Substitutions in a minibinder against a GIY-YIG nuclease family protein

The binder covers two neighboring strands, their flanking loops and the end of a helix on a GIY-YIG nuclease family protein from Pseudomonadota. This surface offers backbone hydrogen-bonding groups and hydrophobic side chains, with charged residues nearby. All structures and binding effects described here are computed predictions which, however plausible, have not been measured.

Target sequence: MPDAAAELPGEPGAYVLLIRLDSELTLDMPSFRGKSLMPGLYAYCGSAYGPGGIRARVSRHLRGGKPLRWHVDRLTAAGRVEQVGILVAGRECDLATELLATGGLQALPGFGSSDCRTCAGHLLHLPKVETLPTDIFDLVVSGGREVH

Starting binder, 93 residues: QRVRVSIRVTRRNGIFSVYIDGDLILMGRSDRRIRIIREGNRLYVYVDDEPFLVIDLPDGTFSDDSSFEKTFTAEDIPDGNERALYEYRFYLN

The predicted pose of the binder on its target:
């Protein structure tokens, strides 16, 4: 989905990366040693209030071959981002709360949210979900594939 | 030698929480079915029959290569309580 980020606003806000893992992912961070994510669909809730806003931050996540700096980099390196949902001027913890309310499961609380005091975590496992719910985002973009 | 694994499932305000050896690994709505399968020194966690997490236990946590399965549902976690606790311990023979 390299072109999907070009459709995103450069404004600040929050986003969700919908990430598919096809195989087990062993986590190498000290806080999660001995734990591996099983294959499935995961939502990572992130913040984009720095330079270039949502477009710049999401573009970094979609770029291949990048150094592993953040918790989520392990998932984007091992899996595929299938969709991105964004909320201009939004907060990542609010998106995590909405996904929890719609049936998501907060996975490994503390993942990607070490600074957050108001929610348990920014990574959700989405069992039995194929796509992001559209009613909580300003825009949802996907890496469309041609069906032949 | 006795070796144990603590599995705790709590329910509070409609949210269940799953702990394995004191580590909070999962939170979600309380109507979920949690299945934990042991194979060797690994625990496999499923939620509503969907794969979620594998936990590697230290070598020698179990002295055999057998497997077991534990399932938790909303009926196993007291309804209406702000806090519910189930604890299962597994021992080496």

Binder strand 6 pairs with the backbone of target Gly34, Ser36 and Met38, while strand 3 pairs with target Gln106 and Leu108. Binder Asp23 and Arg42 form salt bridges with target Lys35 and Glu24, respectively. Each mutant is made from and compared with the template, the best design so far, which is initially the starting binder.

The mutant p.Glu50Pro/p.Asp56Met is predicted to destabilize the complex. In strand 6, Pro50 gives up the contacts of Glu50 with target Pro127 and Lys128, whereas Met56 keeps the backbone bond to target Gly34. The lost contacts or proline's restricted backbone may be responsible, but neither substitution is tested alone.

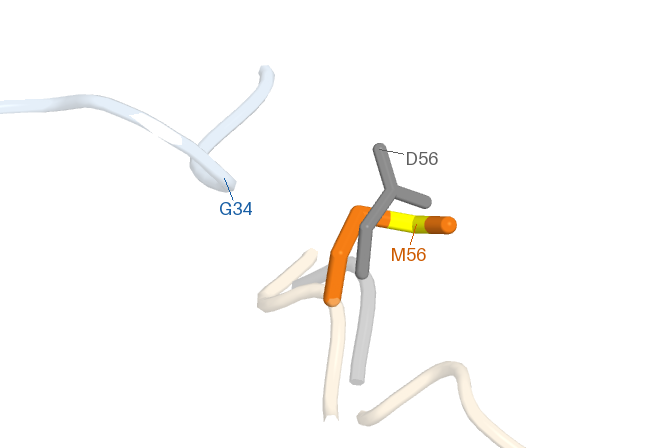
The p.Asp56Met site beside target Gly34, with the old side chain in gray, the new one in orange and the target in blue. The close-ups each come from a single predicted structure, whose polar contacts are dashed; the discussion ignores those that don't recur across predictions.

With p.Phe52Ser, predicted binding is about the same, and the template stays. The strand 6 phenylalanine rests against target Ala107 and His125. Serine instead hydrogen-bonds to His125 and keeps the backbone bonds to target Met38 and Tyr42, so a polar contact plausibly offsets the lost ring.

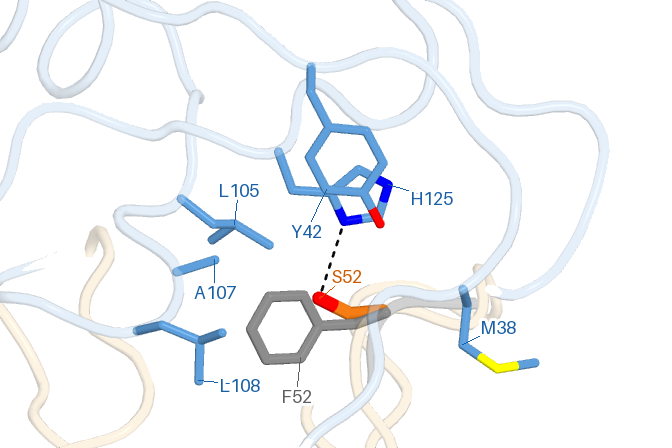
The p.Phe52Ser site with target Met38, Tyr42, Ala107 and His125.

A large predicted loss follows p.Arg42Glu/p.Asp48Trp. In the template, Arg42 on strand 5 pairs with target Glu24, and loop residue Asp48 touches target Lys128. The mutant cannot be placed reliably on the target, so repulsion between the two glutamates and crowding by tryptophan are only possibilities.

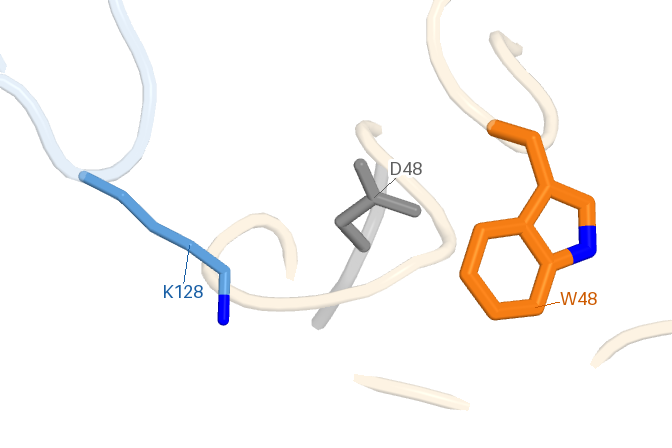
The p.Asp48Trp substitution, laid onto the template's pose, beside target Lys128.

Predicted binding is much weaker for p.Glu50Tyr/p.Ile55Lys. Tyr50 retains contact with target Pro127 but not Lys128. Further along strand 6, Lys55 puts a positive charge near target Lys35, which isoleucine only grazes. Repulsion is a likely contributor, despite a new salt bridge from binder Asp48 to target Lys128.

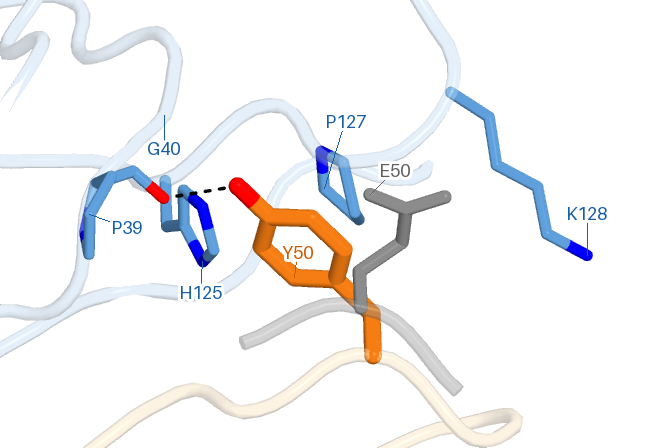
The p.Glu50Tyr site with target Pro39, His125, Pro127 and Lys128.

The pair p.Ile25Tyr/p.Arg42Tyr is predicted to destabilize the complex severely. It removes the arginine that pairs with target Glu24 and adds a large ring where strand 3 bonds to the backbone of target Leu108. No dependable bound structure emerges to show which change matters more.

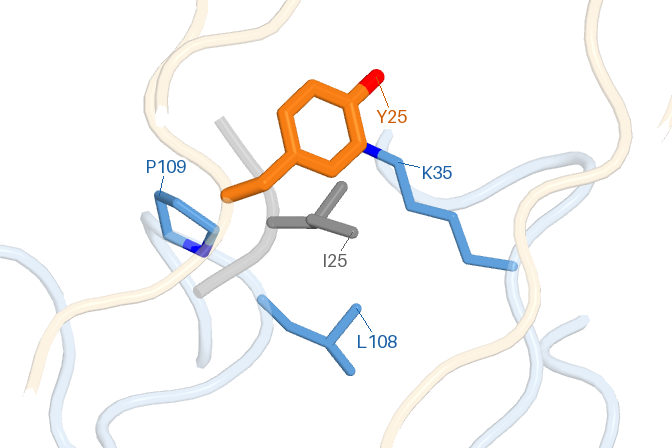
The p.Ile25Tyr site with target Lys35, Leu108 and Pro109.

For p.Pro51Leu/p.Ile55Pro, the predicted loss is large. The template's Pro51 lies against target Met38, and Ile55 sits between two residues that bond to the target backbone. Proline at position 55 could distort this pairing, although the mutant's placement is too uncertain to tell.

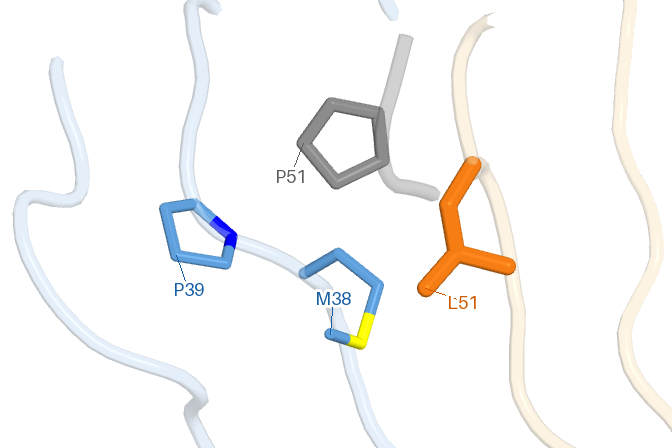
The p.Pro51Leu site beside target Met38 and Pro39.

The mutant p.Val47Met/p.Pro51Met has far weaker predicted binding. Val47 on strand 5 and Pro51 on strand 6 contact target Leu105 and Met38, respectively. Long, flexible methionines may fit poorly in place of these compact residues, but their contacts cannot be assigned with confidence.

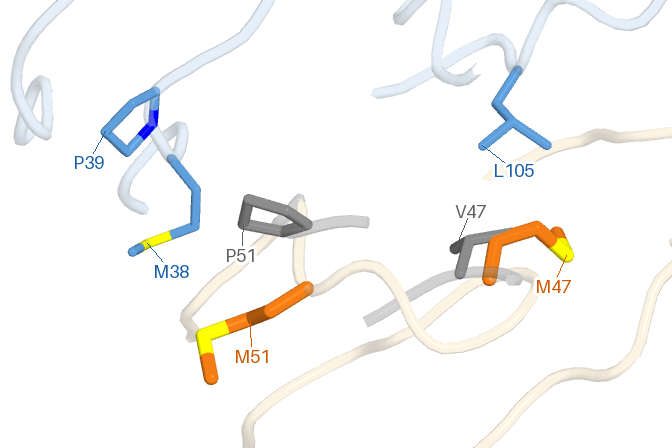
The p.Val47Met/p.Pro51Met sites with target Met38, Pro39 and Leu105.

The combination p.Pro51Leu/p.Phe52Tyr is predicted to destabilize the complex strongly. It replaces the proline beside target Met38 and adds a hydroxyl to the ring beside target Ala107 and His125, leaving the binding mode unresolved. All three mutants lacking Pro51 fare badly, which suggests that its rigidity matters, though each carries a second substitution.

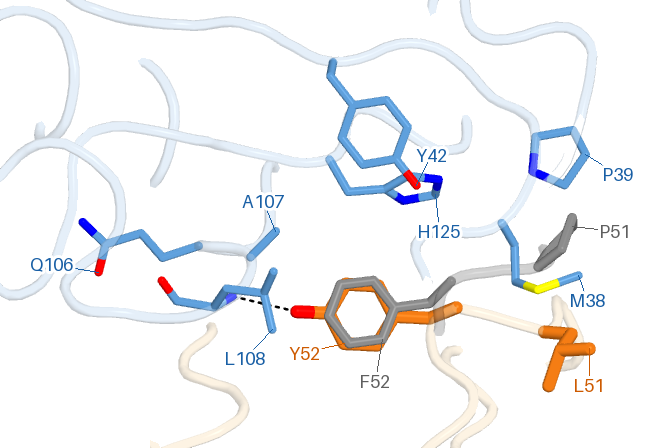
The p.Pro51Leu/p.Phe52Tyr sites with target Met38, Tyr42, Ala107 and His125.

Predicted binding is weaker with p.Ile25Ser/p.Met27Arg. Both strand 3 positions keep their backbone bonds to target Leu108 and Gln106. Arg27 adds a hydrogen bond to Gln106 but loses methionine's contact with target Pro109, and binder Leu26 leaves target Leu105. The polar gain apparently does not repay the reduced hydrophobic packing.

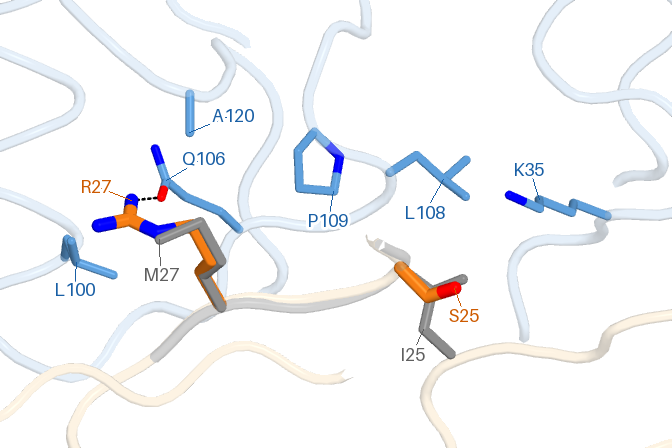
The p.Ile25Ser/p.Met27Arg sites with target Gln106, Leu108, Pro109 and Ala120.

The mutant p.Leu53Gln/p.Val54Ile gives a large predicted loss. Gln53 trades leucine's packing against target Leu108 for a hydrogen bond to the backbone of target Ala107, while Ile54 keeps valine's contacts with target Ser36 and Met38. Binder Ile25 also loses its backbone bond to Leu108, suggesting that these strand 6 changes unsettle strand 3.

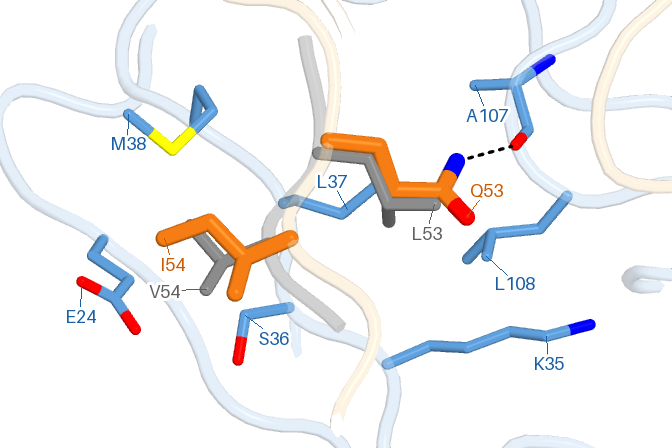
The p.Leu53Gln/p.Val54Ile sites with target Ser36, Met38, Ala107 and Leu108.

Little predicted change accompanies p.Leu24Met/p.Tyr46Lys, and the template is retained. Met24 meets target Pro109 as leucine does, while Lys46 on strand 5 loses tyrosine's contact with target Met38. Some packing on target Leu105 and Pro109 also disappears elsewhere, and these losses seem tolerable here.

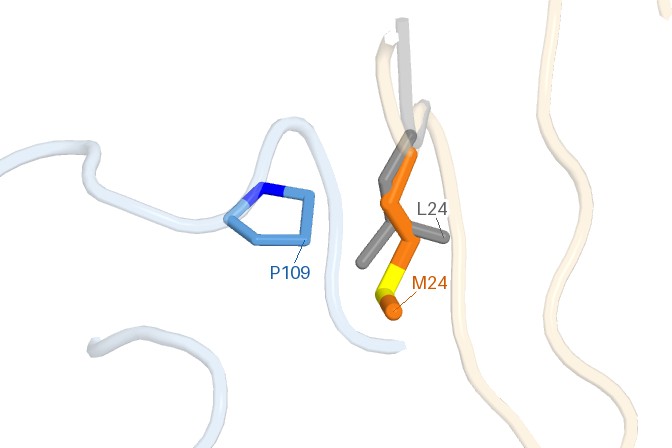
The p.Leu24Met site beside target Pro109.

The pair p.Leu24Asn/p.Phe52Ser is predicted to stabilize the complex, and this mutant becomes the template. Asn24 on strand 3 still touches target Pro109, and Ser52 again exchanges ring packing for a hydrogen bond to target His125. Because p.Phe52Ser alone is neutral, Asn24 appears to contribute, by itself or together with serine. The contacts, which change just as they do in the single mutant, do not explain why.

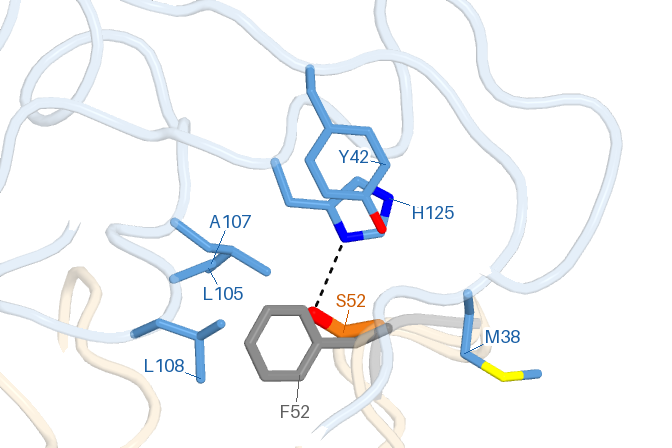
The p.Phe52Ser site among target Met38, Tyr42, Leu105, Ala107 and His125.

On this template, p.Leu53Tyr makes predicted binding much weaker. Leu53 nestles against target Leu37 and Leu108. Tyrosine is probably too large or too polar for this hydrophobic spot, although there is no trustworthy model of the mutant complex to confirm it.

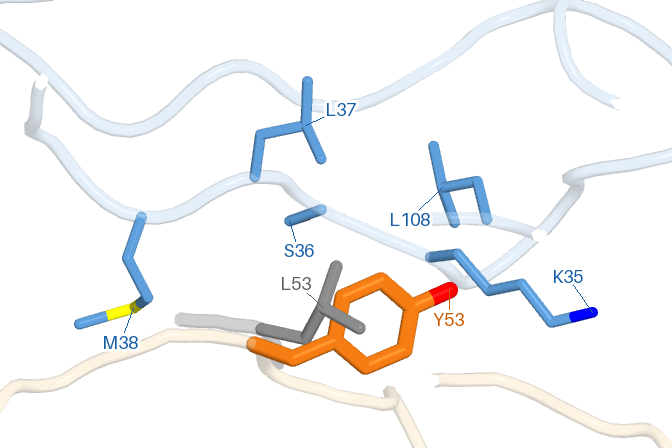
The p.Leu53Tyr site with target Lys35, Leu37 and Leu108.

The substitution p.Val54Ala brings a predicted gain and is carried forward into the template. Alanine keeps the backbone bond to target Ser36 but gives up valine's packing against target Met38. Binder Arg42 gains a hydrogen bond to Ser36, so the smaller side chain may give the arginine room to reach the target.

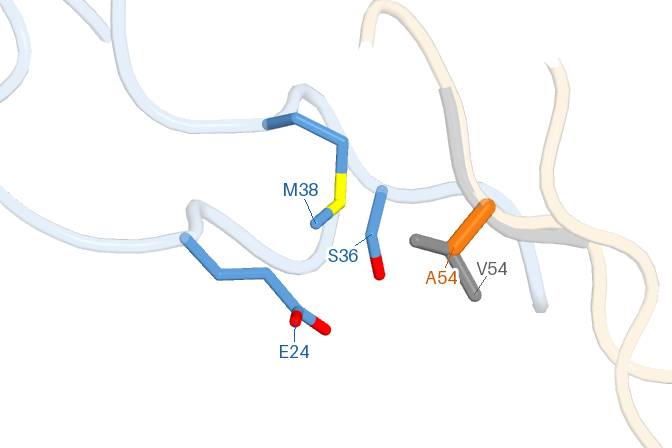
The p.Val54Ala site with target Glu24, Ser36 and Met38.

Predicted binding is essentially unchanged by p.Phe16Ile/p.Ile55Val, which is not kept. Ile16 on strand 2 loses phenylalanine's contact with target Leu105, and Val55 only brushes target Lys35, against which Ile55 now rests in the template. Binder Leu26 picks up contact with Leu105, perhaps compensating.

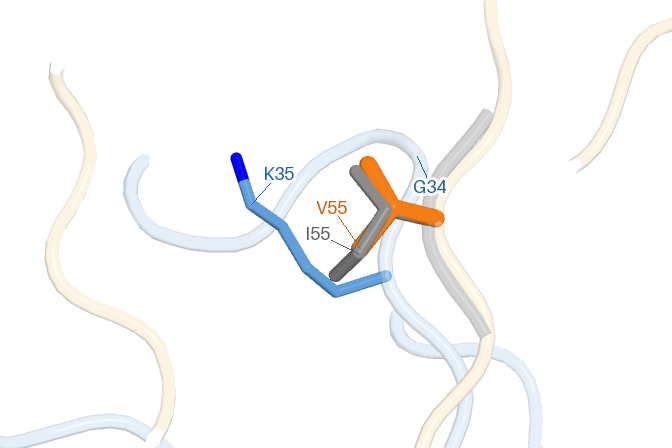
The p.Ile55Val site beside target Gly34 and Lys35.

The mutant p.Leu53Phe is predicted to destabilize the complex. Like leucine, the ring contacts target Leu37 and Leu108, but binder Ile25 loses its own packing against Leu108. Hydrophobicity alone seems insufficient at position 53, where the side chain must also share space with strand 3.

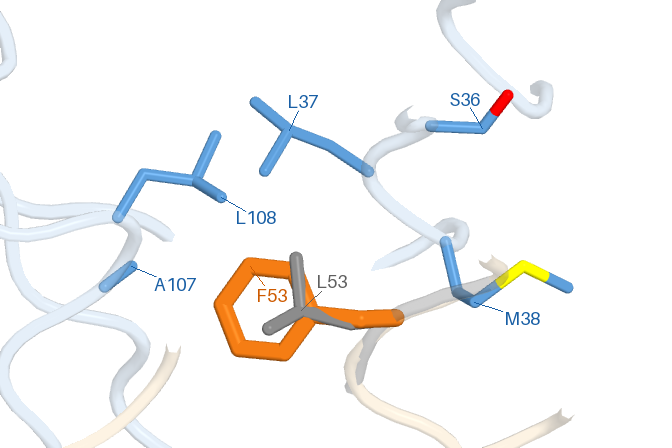
The p.Leu53Phe site with target Leu37, Ala107 and Leu108.

With p.Arg29Asp, the predicted effect is about neutral, and the template stands. Arg29 on strand 3 touches target Ala101 and hydrogen-bonds to its backbone, whereas the shorter aspartate only skims target Leu100 and Gly103. Tolerance of a charge reversal suggests that this contact at the helix end contributes little.

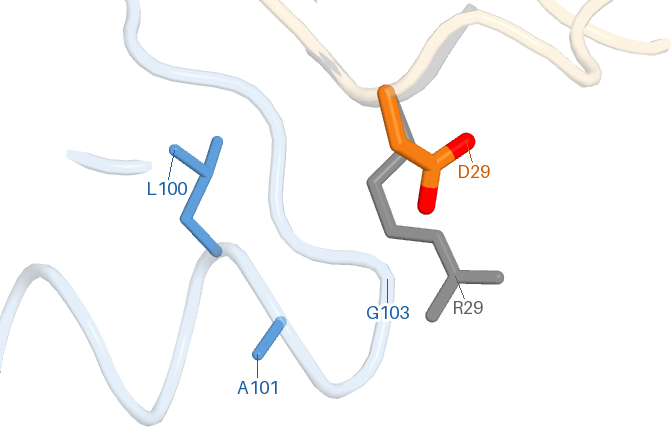
The p.Arg29Asp site with target Leu100, Ala101 and Gly103.

The best design overall is p.Leu24Asn/p.Phe52Ser/p.Val54Ala. Its predicted binding is much stronger than that of the starting binder, and its interface is modelled with confidence.

Final binder: QRVRVSIRVTRRNGIFSVYIDGDNILMGRSDRRIRIIREGNRLYVYVDDEPSLAIDLPDGTFSDDSSFEKTFTAEDIPDGNERALYEYRFYLN

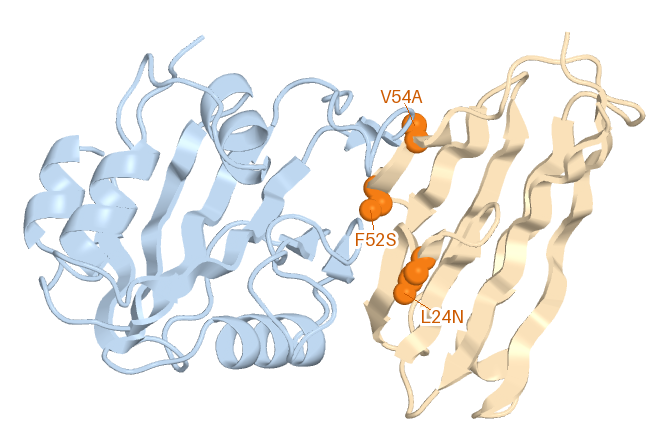
The whole final complex, with the target in pale blue, the binder in pale orange and the side chains that differ from the start as orange spheres.

The predictions favor a binder that pairs with both target strands. Binder positions 52, 54 and 56 bond to the backbone of target Met38, Ser36 and Gly34, and positions 25 and 27 to that of target Leu108 and Gln106. The clearest side-chain preference is for leucine at position 53, against target Leu37 and Leu108. A small alanine is favored at 54, as is asparagine at 24 combined with a serine at 52 that reaches target His125. Evidence from double mutants alone also supports keeping hydrophobic Ile25 and Met27, rigid Pro51, Glu50 near target Lys128, and Arg42 opposite target Glu24. Binder positions 16, 29 and 46 appear more permissive.

The predictions argue against aromatic rings at binder position 53 and, less directly, against a polar residue there, new prolines in strand 6, and like charges facing target Glu24 or Lys35. Overall, they favor side chains that fit compactly around the paired strands and leave the backbone hydrogen bonds intact.